Biochemist: What are we starting from?

Structural biologist: A 118-residue nanobody against a cysteine desulfurase from Bombilactobacillus, possibly just one domain of the enzyme. Structures and changes in binding are all predicted here, and none is measured.

Biochemist: The target sequence is MAKTAHVLGDSNWYRVNPKIKVYSLMDRGFQTSPKGNFLLQQPISGNSPYSASYQLKIRIQQDLQNLRMDTTDEHGLQIINIFKLKDKEQVIEQYNFAIADLVEREILELVKK

The starting nanobody is QVQLVEYGGGSVQAGGYLRLSCVASGSILSFLFMGWYRQAPGKERELVASISVVEIINYADSVKGRFTISRDNAKNTVYLQMNSLKPEDTAVYYCAAIGRRSPRDRYWGQGTQVTVSS

Predicted complex (target, then binder):
Amino acid sequence: MAKTAHVLGDSNWYRVNPKIKVYSLMDRGFQTSPKGNFLLQQPISGNSPYSASYQLKIRIQQDLQNLRMDTTDEHGLQIINIFKLKDKEQVIEQYNFAIADLVEREILELVKK
Amino acid sequence: QVQLVEYGGGSVQAGGYLRLSCVASGSILSFLFMGWYRQAPGKERELVASISVVEIINYADSVKGRFTISRDNAKNTVYLQMNSLKPEDTAVYYCAAIGRRSPRDRYWGQGTQVTVSS
Repeated sequence: MAKTAHVLGDSNWYRVNPKIKVYSLMDRGFQTSPKGNFLLQQPISGNSPYSASYQLKIRIQQDLQNLRMDTTDEHGLQIINIFKLKDKEQVIEQYNFAIADLVEREILELVKK
Repeated sequence: QVQLVEYGGGSVQAGGYLRLSCVASGSILSFLFMGWYRQAPGKERELVASISVVEIINYADSVKGRFTISRDNAKNTVYLQMNSLKPEDTAVYYCAAIGRRSPRDRYWGQGTQVTVSS
């Protein structure tokens, strides 16, 4: 966990948005743990039954500052570089959509270079 | 519905540059992101560059460092500056816009030809 994070293969880095509200996390579908940490697990492989499935996994600690971001297999166990997949186009599009949505909702913030 | 029109395609020698424009018939603030795709003969359409309403930018590896995407909200226009052009960049370039509801809420332009000769 760190105060900035990125997904393997993505050159863009993110932090928790300083304006973050807990209700935005709940509305977006983050789940809470007993320790107050927040977890999002979202499919990013579309809805084709013939495609491999992948997930976007985002963890935000209860401090609302420390986070981790991963793209994984469908079970959330193995980290996958989605940018190196053979048939990567739809996976990357769904990933990019999800990240843009999280930034628009003021959950994440792009770290400016 | 929203219409996207591409401008700025043409023929150029390798090492040259072109600037593409995509003009939307309505406000581009209504889209979560916009981008450029390209399709060469016999190949699948591929993402070249995208820019979100909050200015998250992504590039294909093959164009990173050579192409720059930008947006002008007042003109409802997205640009692609293409530098150090290579024959491999020859393709029809399509503007795309993606609405806020889902990745499938997508609109396409008619495309503009870019030809890079060696």

How does it sit?

Structural biologist: Against a helical surface. Numbering each chain sequentially rather than by an antibody scheme, the nanobody's L32, F33, I98 and P103 gather around target F97, while V54 and I56 cover target V103 and its neighbors. Binder R100 and R106 form salt bridges with target E104 and E93. Framework Y37 also hydrogen-bonds to E93, and CDR2 hydrogen-bonds to target loop residue N12. This is our template, the running best on which each round builds.

Biochemist: What does L32W/V54N do, in CDR1 and CDR2?

Structural biologist: It is inferior by the score. L32 rests on target F97 and A100, and V54 on target V103 and E104, but the mutant has no reliable pose. Either tryptophan's bulk or asparagine's polarity could be responsible.

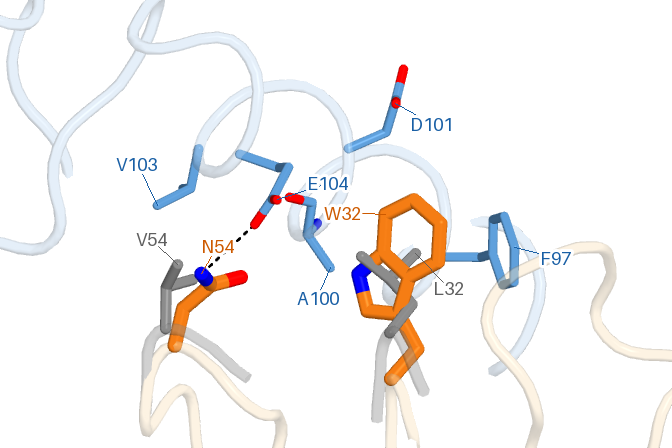
L32W/V54N near target F97, A100, V103 and E104, with old side chains gray, new ones orange and target residues blue. The close-ups each come from a single predicted structure, whose polar contacts are dashed; the description keeps to bonds found in a majority of the models.

Biochemist: And S52A, in CDR2?

Structural biologist: That is predicted to be beneficial, and it enters the template. Both side chains only graze target A100, so the contacts don't explain the gain. Shedding a hydroxyl may suit this nonpolar spot.

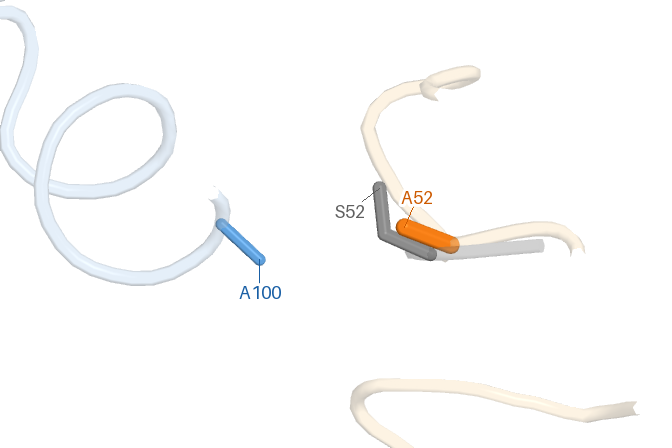
S52A beside target A100.

Biochemist: How does R100S, in CDR3, fare?

Structural biologist: The calculation strongly disfavors it. Arginine makes the salt bridge to target E104, and with serine the complex cannot be placed confidently. A short, neutral side chain presumably lacks both the reach and the charge needed.

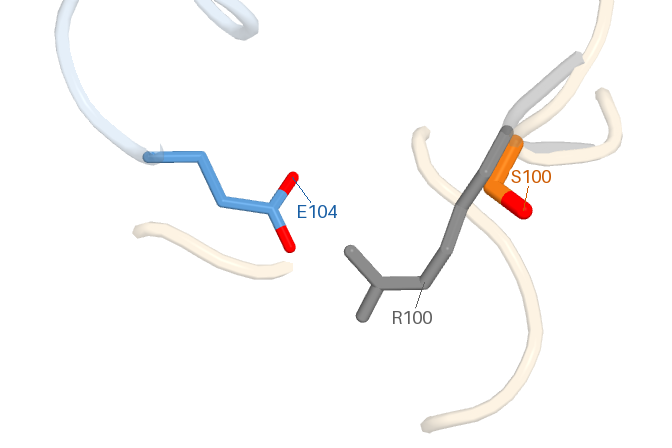
R100S with target E104.

Biochemist: What about E55G, in CDR2?

Structural biologist: It is superior by the score and is carried forward. Glutamate pairs with target K112, whereas glycine merely brushes target L110. Binder P103 also regains its packing on target Q94. Giving up a salt bridge doesn't explain an improvement, though glycine's backbone freedom might help the loop settle.

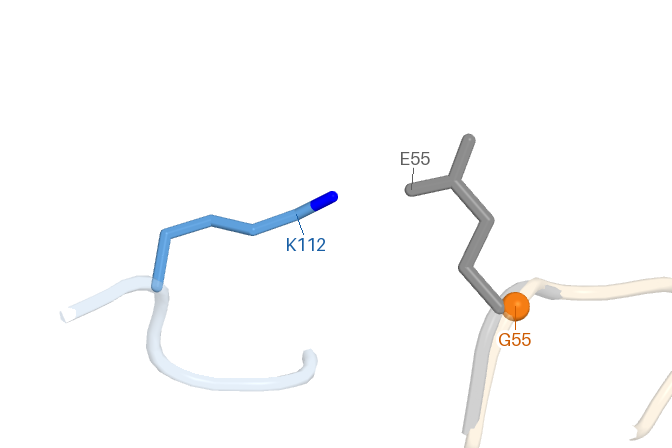
E55G with target K112.

Biochemist: What comes of P103A/R104K, both in CDR3?

Structural biologist: The pair is predicted to be neutral, so the template stands. Alanine packs on target Q94 and F97 as proline does. Lysine hydrogen-bonds to target N47, which arginine hardly reaches in this template, while binder V54 loses contact with target A100. The proline ring seems dispensable, at least alongside lysine.

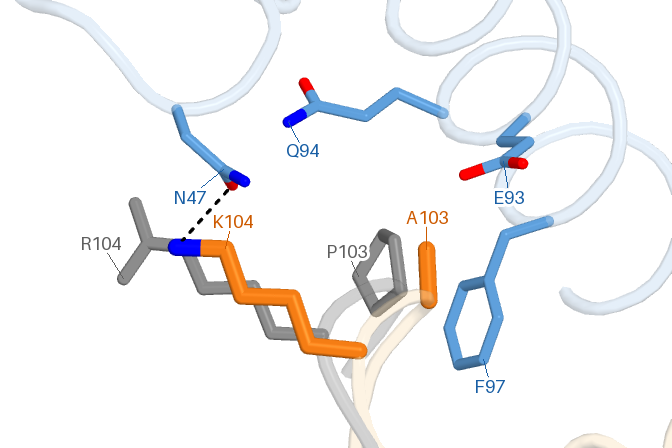
P103A/R104K near target N47, Q94 and F97.

Biochemist: Back at position 52, what does A52V give?

Structural biologist: A design far inferior by the score. Alanine just skims target A100, and valine leaves no trustworthy pose. Since serine fits and alanine does better, I infer that there is too little room for a branched side chain.

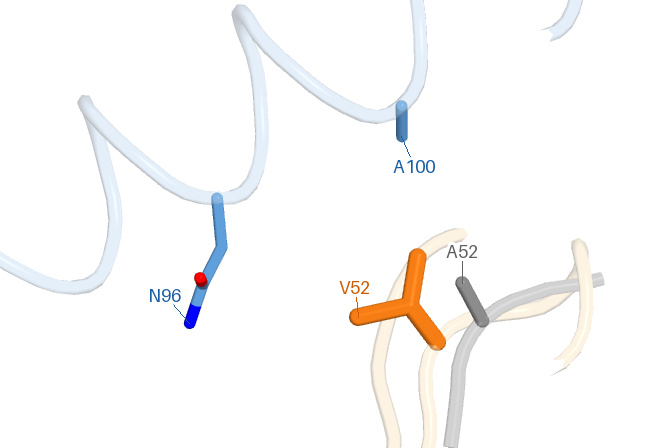
A52V near target N96 and A100.

Biochemist: And V54L?

Structural biologist: It is predicted to be strongly deleterious. Valine packs on target A100, V103 and E104, and leucine keeps V103 and E104 but misses A100. Both are hydrophobic, so shape probably matters: compact valine may nestle against the helix more easily.

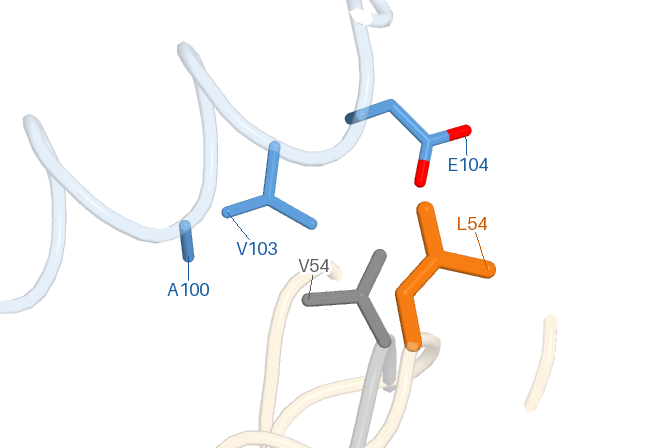
V54L against target A100, V103 and E104.

Biochemist: What happens with L32G?

Structural biologist: The score is essentially unchanged, and leucine stays. Glycine gives up the packing on target F97 and A100. Binder Y37, I56 and P103 also lose packing on target E93, V103 and Q94, respectively. The contacts don't account for such tolerance.

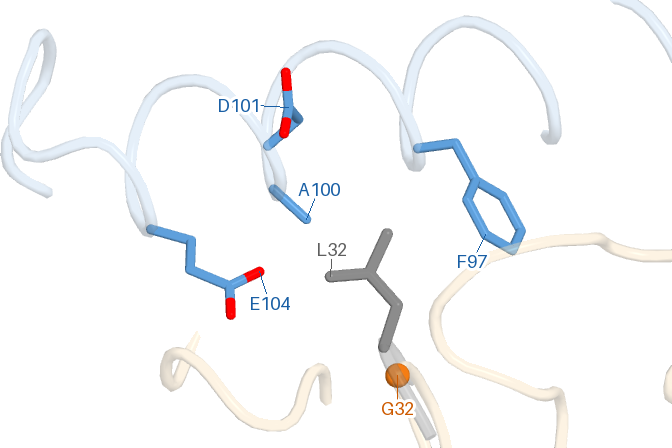
L32G near target F97, A100, D101 and E104.

Biochemist: How about R106Y, in CDR3?

Structural biologist: The calculation disfavors it. Arginine lies against target E93 and forms a salt bridge, while tyrosine offers only a hydrogen bond. Binder Y37 loses its hold on E93 and L32 leaves target A100, although R104 gains packing on target F97. A neutral donor appears to be an incomplete substitute for a positive charge.

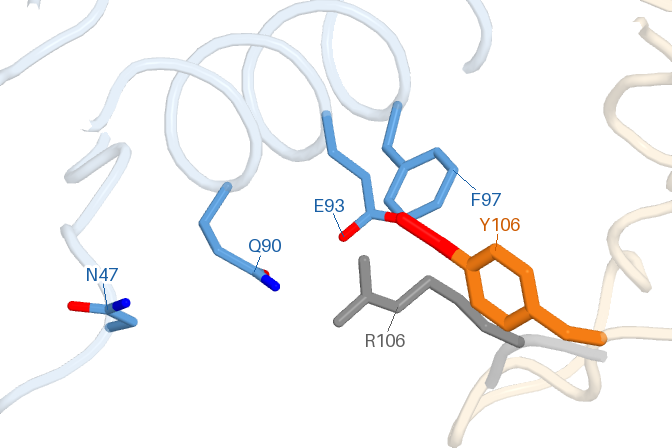
R106Y near target Q90, E93 and F97.

Biochemist: And R106M at the same position?

Structural biologist: That is far inferior by the score. Methionine makes no lasting contact with the target, so both the packing and the salt bridge to E93 go. The order of arginine, then tyrosine, then methionine suggests that this carboxylate wants a polar partner, preferably a charged one.

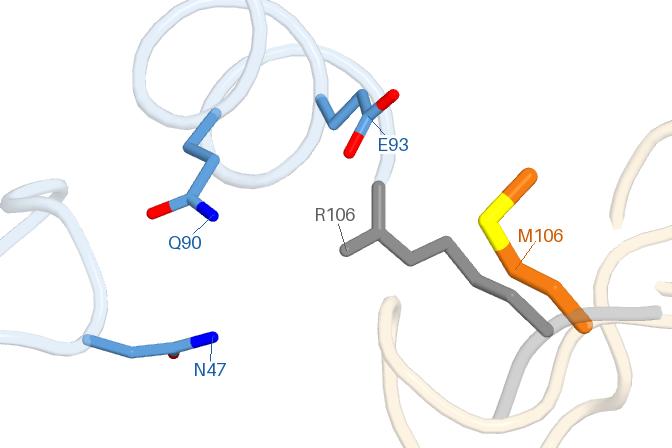
R106M near target N47, Q90 and E93.

Biochemist: What does V54Y/P103Y do?

Structural biologist: It is heavily disfavored by the calculation. In the template, V54 sits on target A100, V103 and E104, and P103 on target Q94 and F97. With the tyrosines, no dependable pose emerges. Crowding is plausible, especially given the leucine result at 54, but neither mutation is isolated.

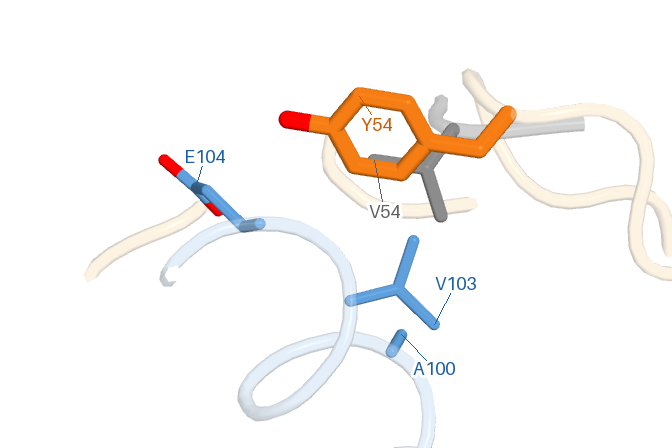
V54Y, from this pair, near target A100, V103 and E104.

Biochemist: What about G99L, in CDR3?

Structural biologist: The prediction is strongly deleterious. Glycine has only glancing contact with target F97, yet leucine leaves the pose uncertain. The loop may need a backbone shape that glycine adopts easily, or may have no space for a side chain.

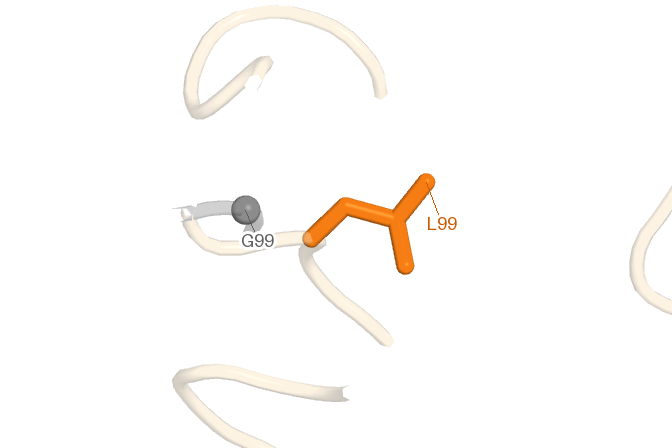
G99L, with no target residue close enough to be drawn.

Biochemist: How does F33I/R104N, in CDR1 and CDR3, compare?

Structural biologist: It is far superior by the score and becomes the template. F33 packs on target N96 and F97, whereas isoleucine packs on N96 and A100. Asparagine, like arginine, scarcely meets target N47. Binder L32 now extends to target D101 and E104, and R100 adds packing on E104, though V54 loses target A100. The smaller residue at 33 may let the loops seat more closely, but the credit belongs to the pair.

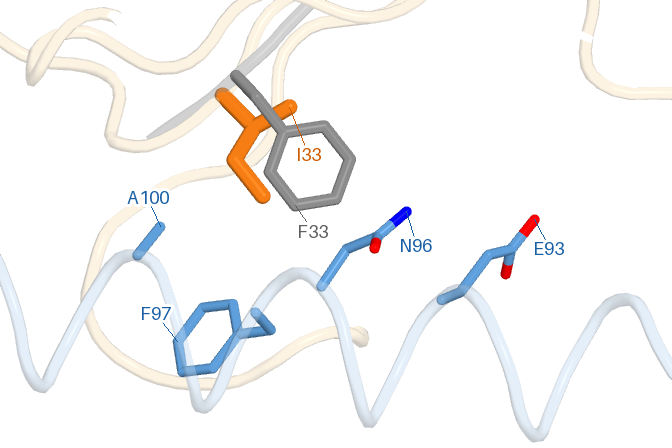
F33I, from this pair, among target E93, N96, F97 and A100.

Biochemist: And I57L, in CDR2?

Structural biologist: It is predicted to be neutral and is not kept. Either residue hydrogen-bonds to target N12 through its backbone, which may be why the side-chain swap matters little. Binder E44 also comes near the like-charged target D87.

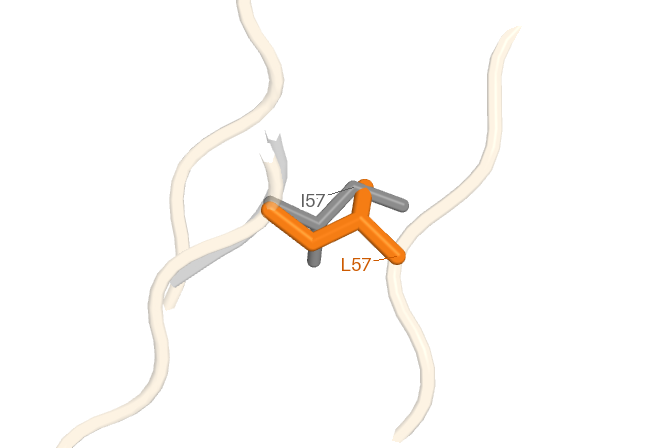
I57L, with no target residue near enough to show.

Biochemist: What is the result for I57P/G99N?

Structural biologist: The calculation disfavors it by a wide margin. Proline keeps the backbone bond to target N12, and asparagine, like glycine, only grazes target F97. Binder I33 gains F97, but L32 loses target E104, and I56 loses target Y14 and I99. Replacing G99 is a suspect, given G99L, although proline could also distort CDR2.

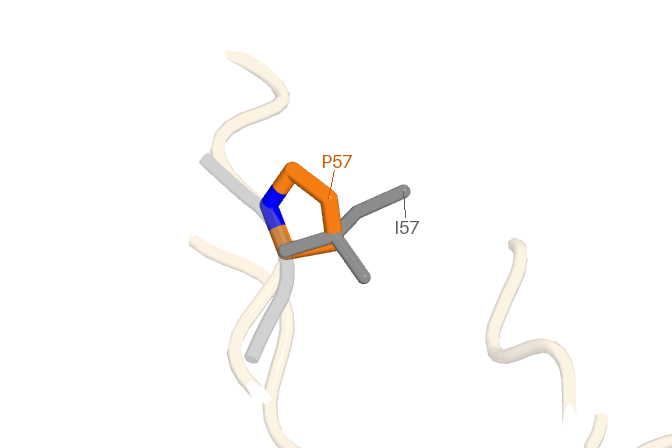
I57P, from this pair, with no target residue in drawing range.

Biochemist: What about L32P/P103L?

Structural biologist: It is predicted to be highly deleterious. Proline at 32 abandons the packing on target F97, A100, D101 and E104, and binder R100 stops packing on E104. Leucine at 103 adds target E93 to Q94 and F97, while binder I33 gains F97, V54 gains A100, and E44 nears target D87. Glycine at 32 was tolerated in an earlier template, so lost packing may not be the whole cause. Proline's rigidity or leucine's size could contribute.

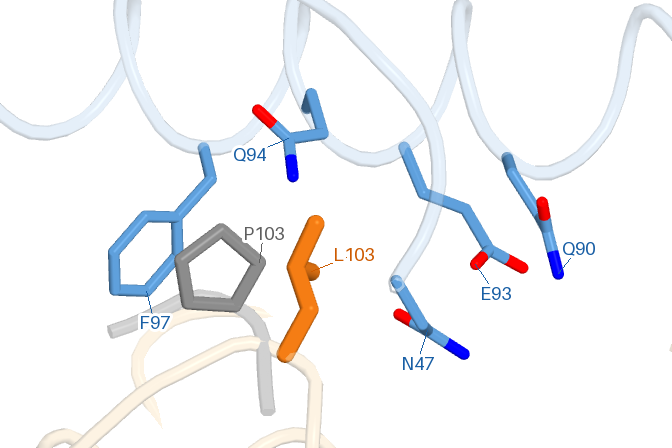
P103L, from this pair, near target E93, Q94 and F97.

Biochemist: How does I98F, in CDR3, do?

Structural biologist: It is about level by the score, so isoleucine remains. The ring keeps contact with target F97 and adds E93. Binder I33 picks up F97 as well, and E44 again approaches target D87. There seems to be room for a larger hydrophobic residue, with no net reward.

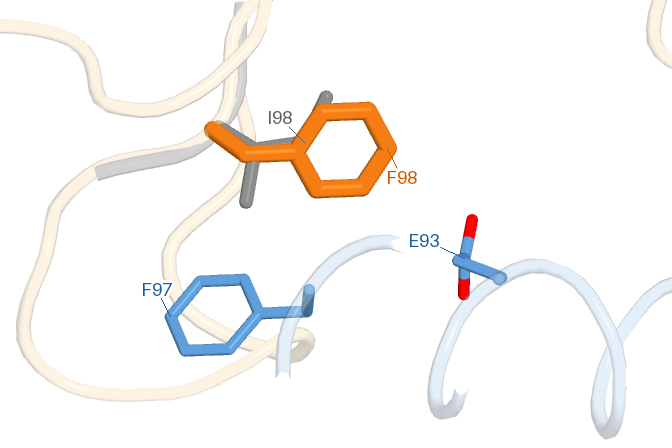
I98F against target E93 and F97.

Biochemist: And N104D?

Structural biologist: The calculation neither favors nor disfavors it, and the template is unchanged. Asparagine's faint contact with target N47 disappears, and binder E44 is again close to target D87. Position 104 probably lies too far toward the edge for the added charge to matter much.

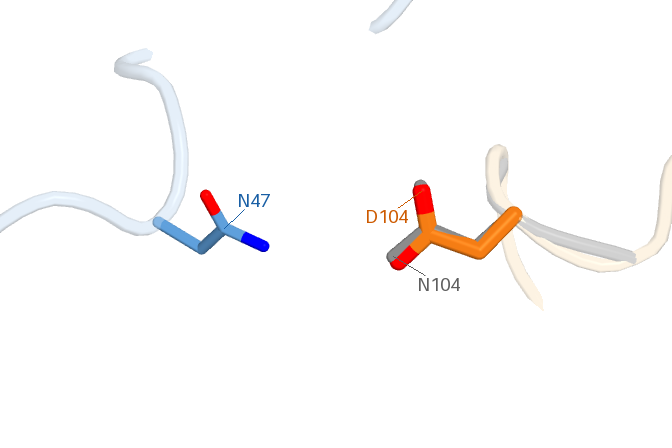
N104D near target N47.

Biochemist: What does L32Y/P103Y give?

Structural biologist: A design markedly inferior by the score. Y32 keeps packing on target F97, D101 and E104 and hydrogen-bonds to both acids, but loses A100. Y103 retains target Q94 and F97 and adds a hydrogen bond to Q94. Meanwhile, binder I33 and I56 lose A100, and R100 loses its packing on E104. The rings may prop the interface open at a cost the new bonds don't repay, though their separate effects are unknown.

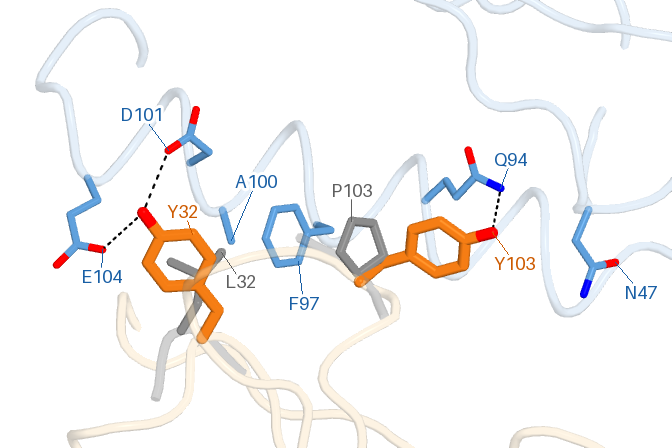
L32Y/P103Y near target Q94, F97, A100, D101 and E104.

Biochemist: Which design is best overall?

Structural biologist: The template carrying F33I/S52A/E55G/R104N. It is far superior to the start by the score, and its interface is predicted with confidence.

Its sequence is QVQLVEYGGGSVQAGGYLRLSCVASGSILSFLIMGWYRQAPGKERELVASIAVVGIINYADSVKGRFTISRDNAKNTVYLQMNSLKPEDTAVYYCAAIGRRSPNDRYWGQGTQVTVSS

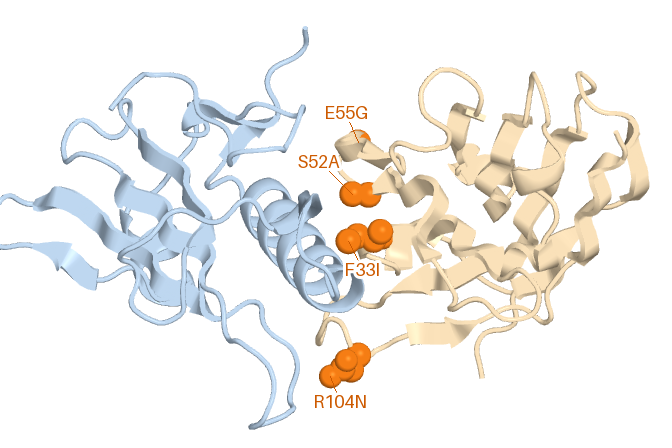
The final complex, with the target pale blue, the binder pale orange and side chains that differ from the start as orange spheres.

Biochemist: So what does this target want from a binder?

Structural biologist: The predictions favor modest hydrophobic side chains on the helical surface, flanked by positive charges. Binder R100 and R106 pair with target E104 and E93, and every replacement tried is disfavored. Binder L32, I33, V54, I56, I98 and P103 cover the patch around target F97, A100 and V103. Binder Y37 and N58 hydrogen-bond to target E93 and N12, and the backbone at 47 and 57 bonds to target E89 and N12.

The calculation prefers alanine at 52, valine at 54, glycine at 55 and 99, and isoleucine at 33 together with asparagine at 104. It tolerates the individual swaps tried at 32, 57, 98 and 104. It argues against enlarging 52, 54 or 99 and against removing either salt-bridging arginine. Bulky residues at 32 or 103 also look risky, although they appear only in paired mutations, and extra contacts alone do not guarantee better predicted binding.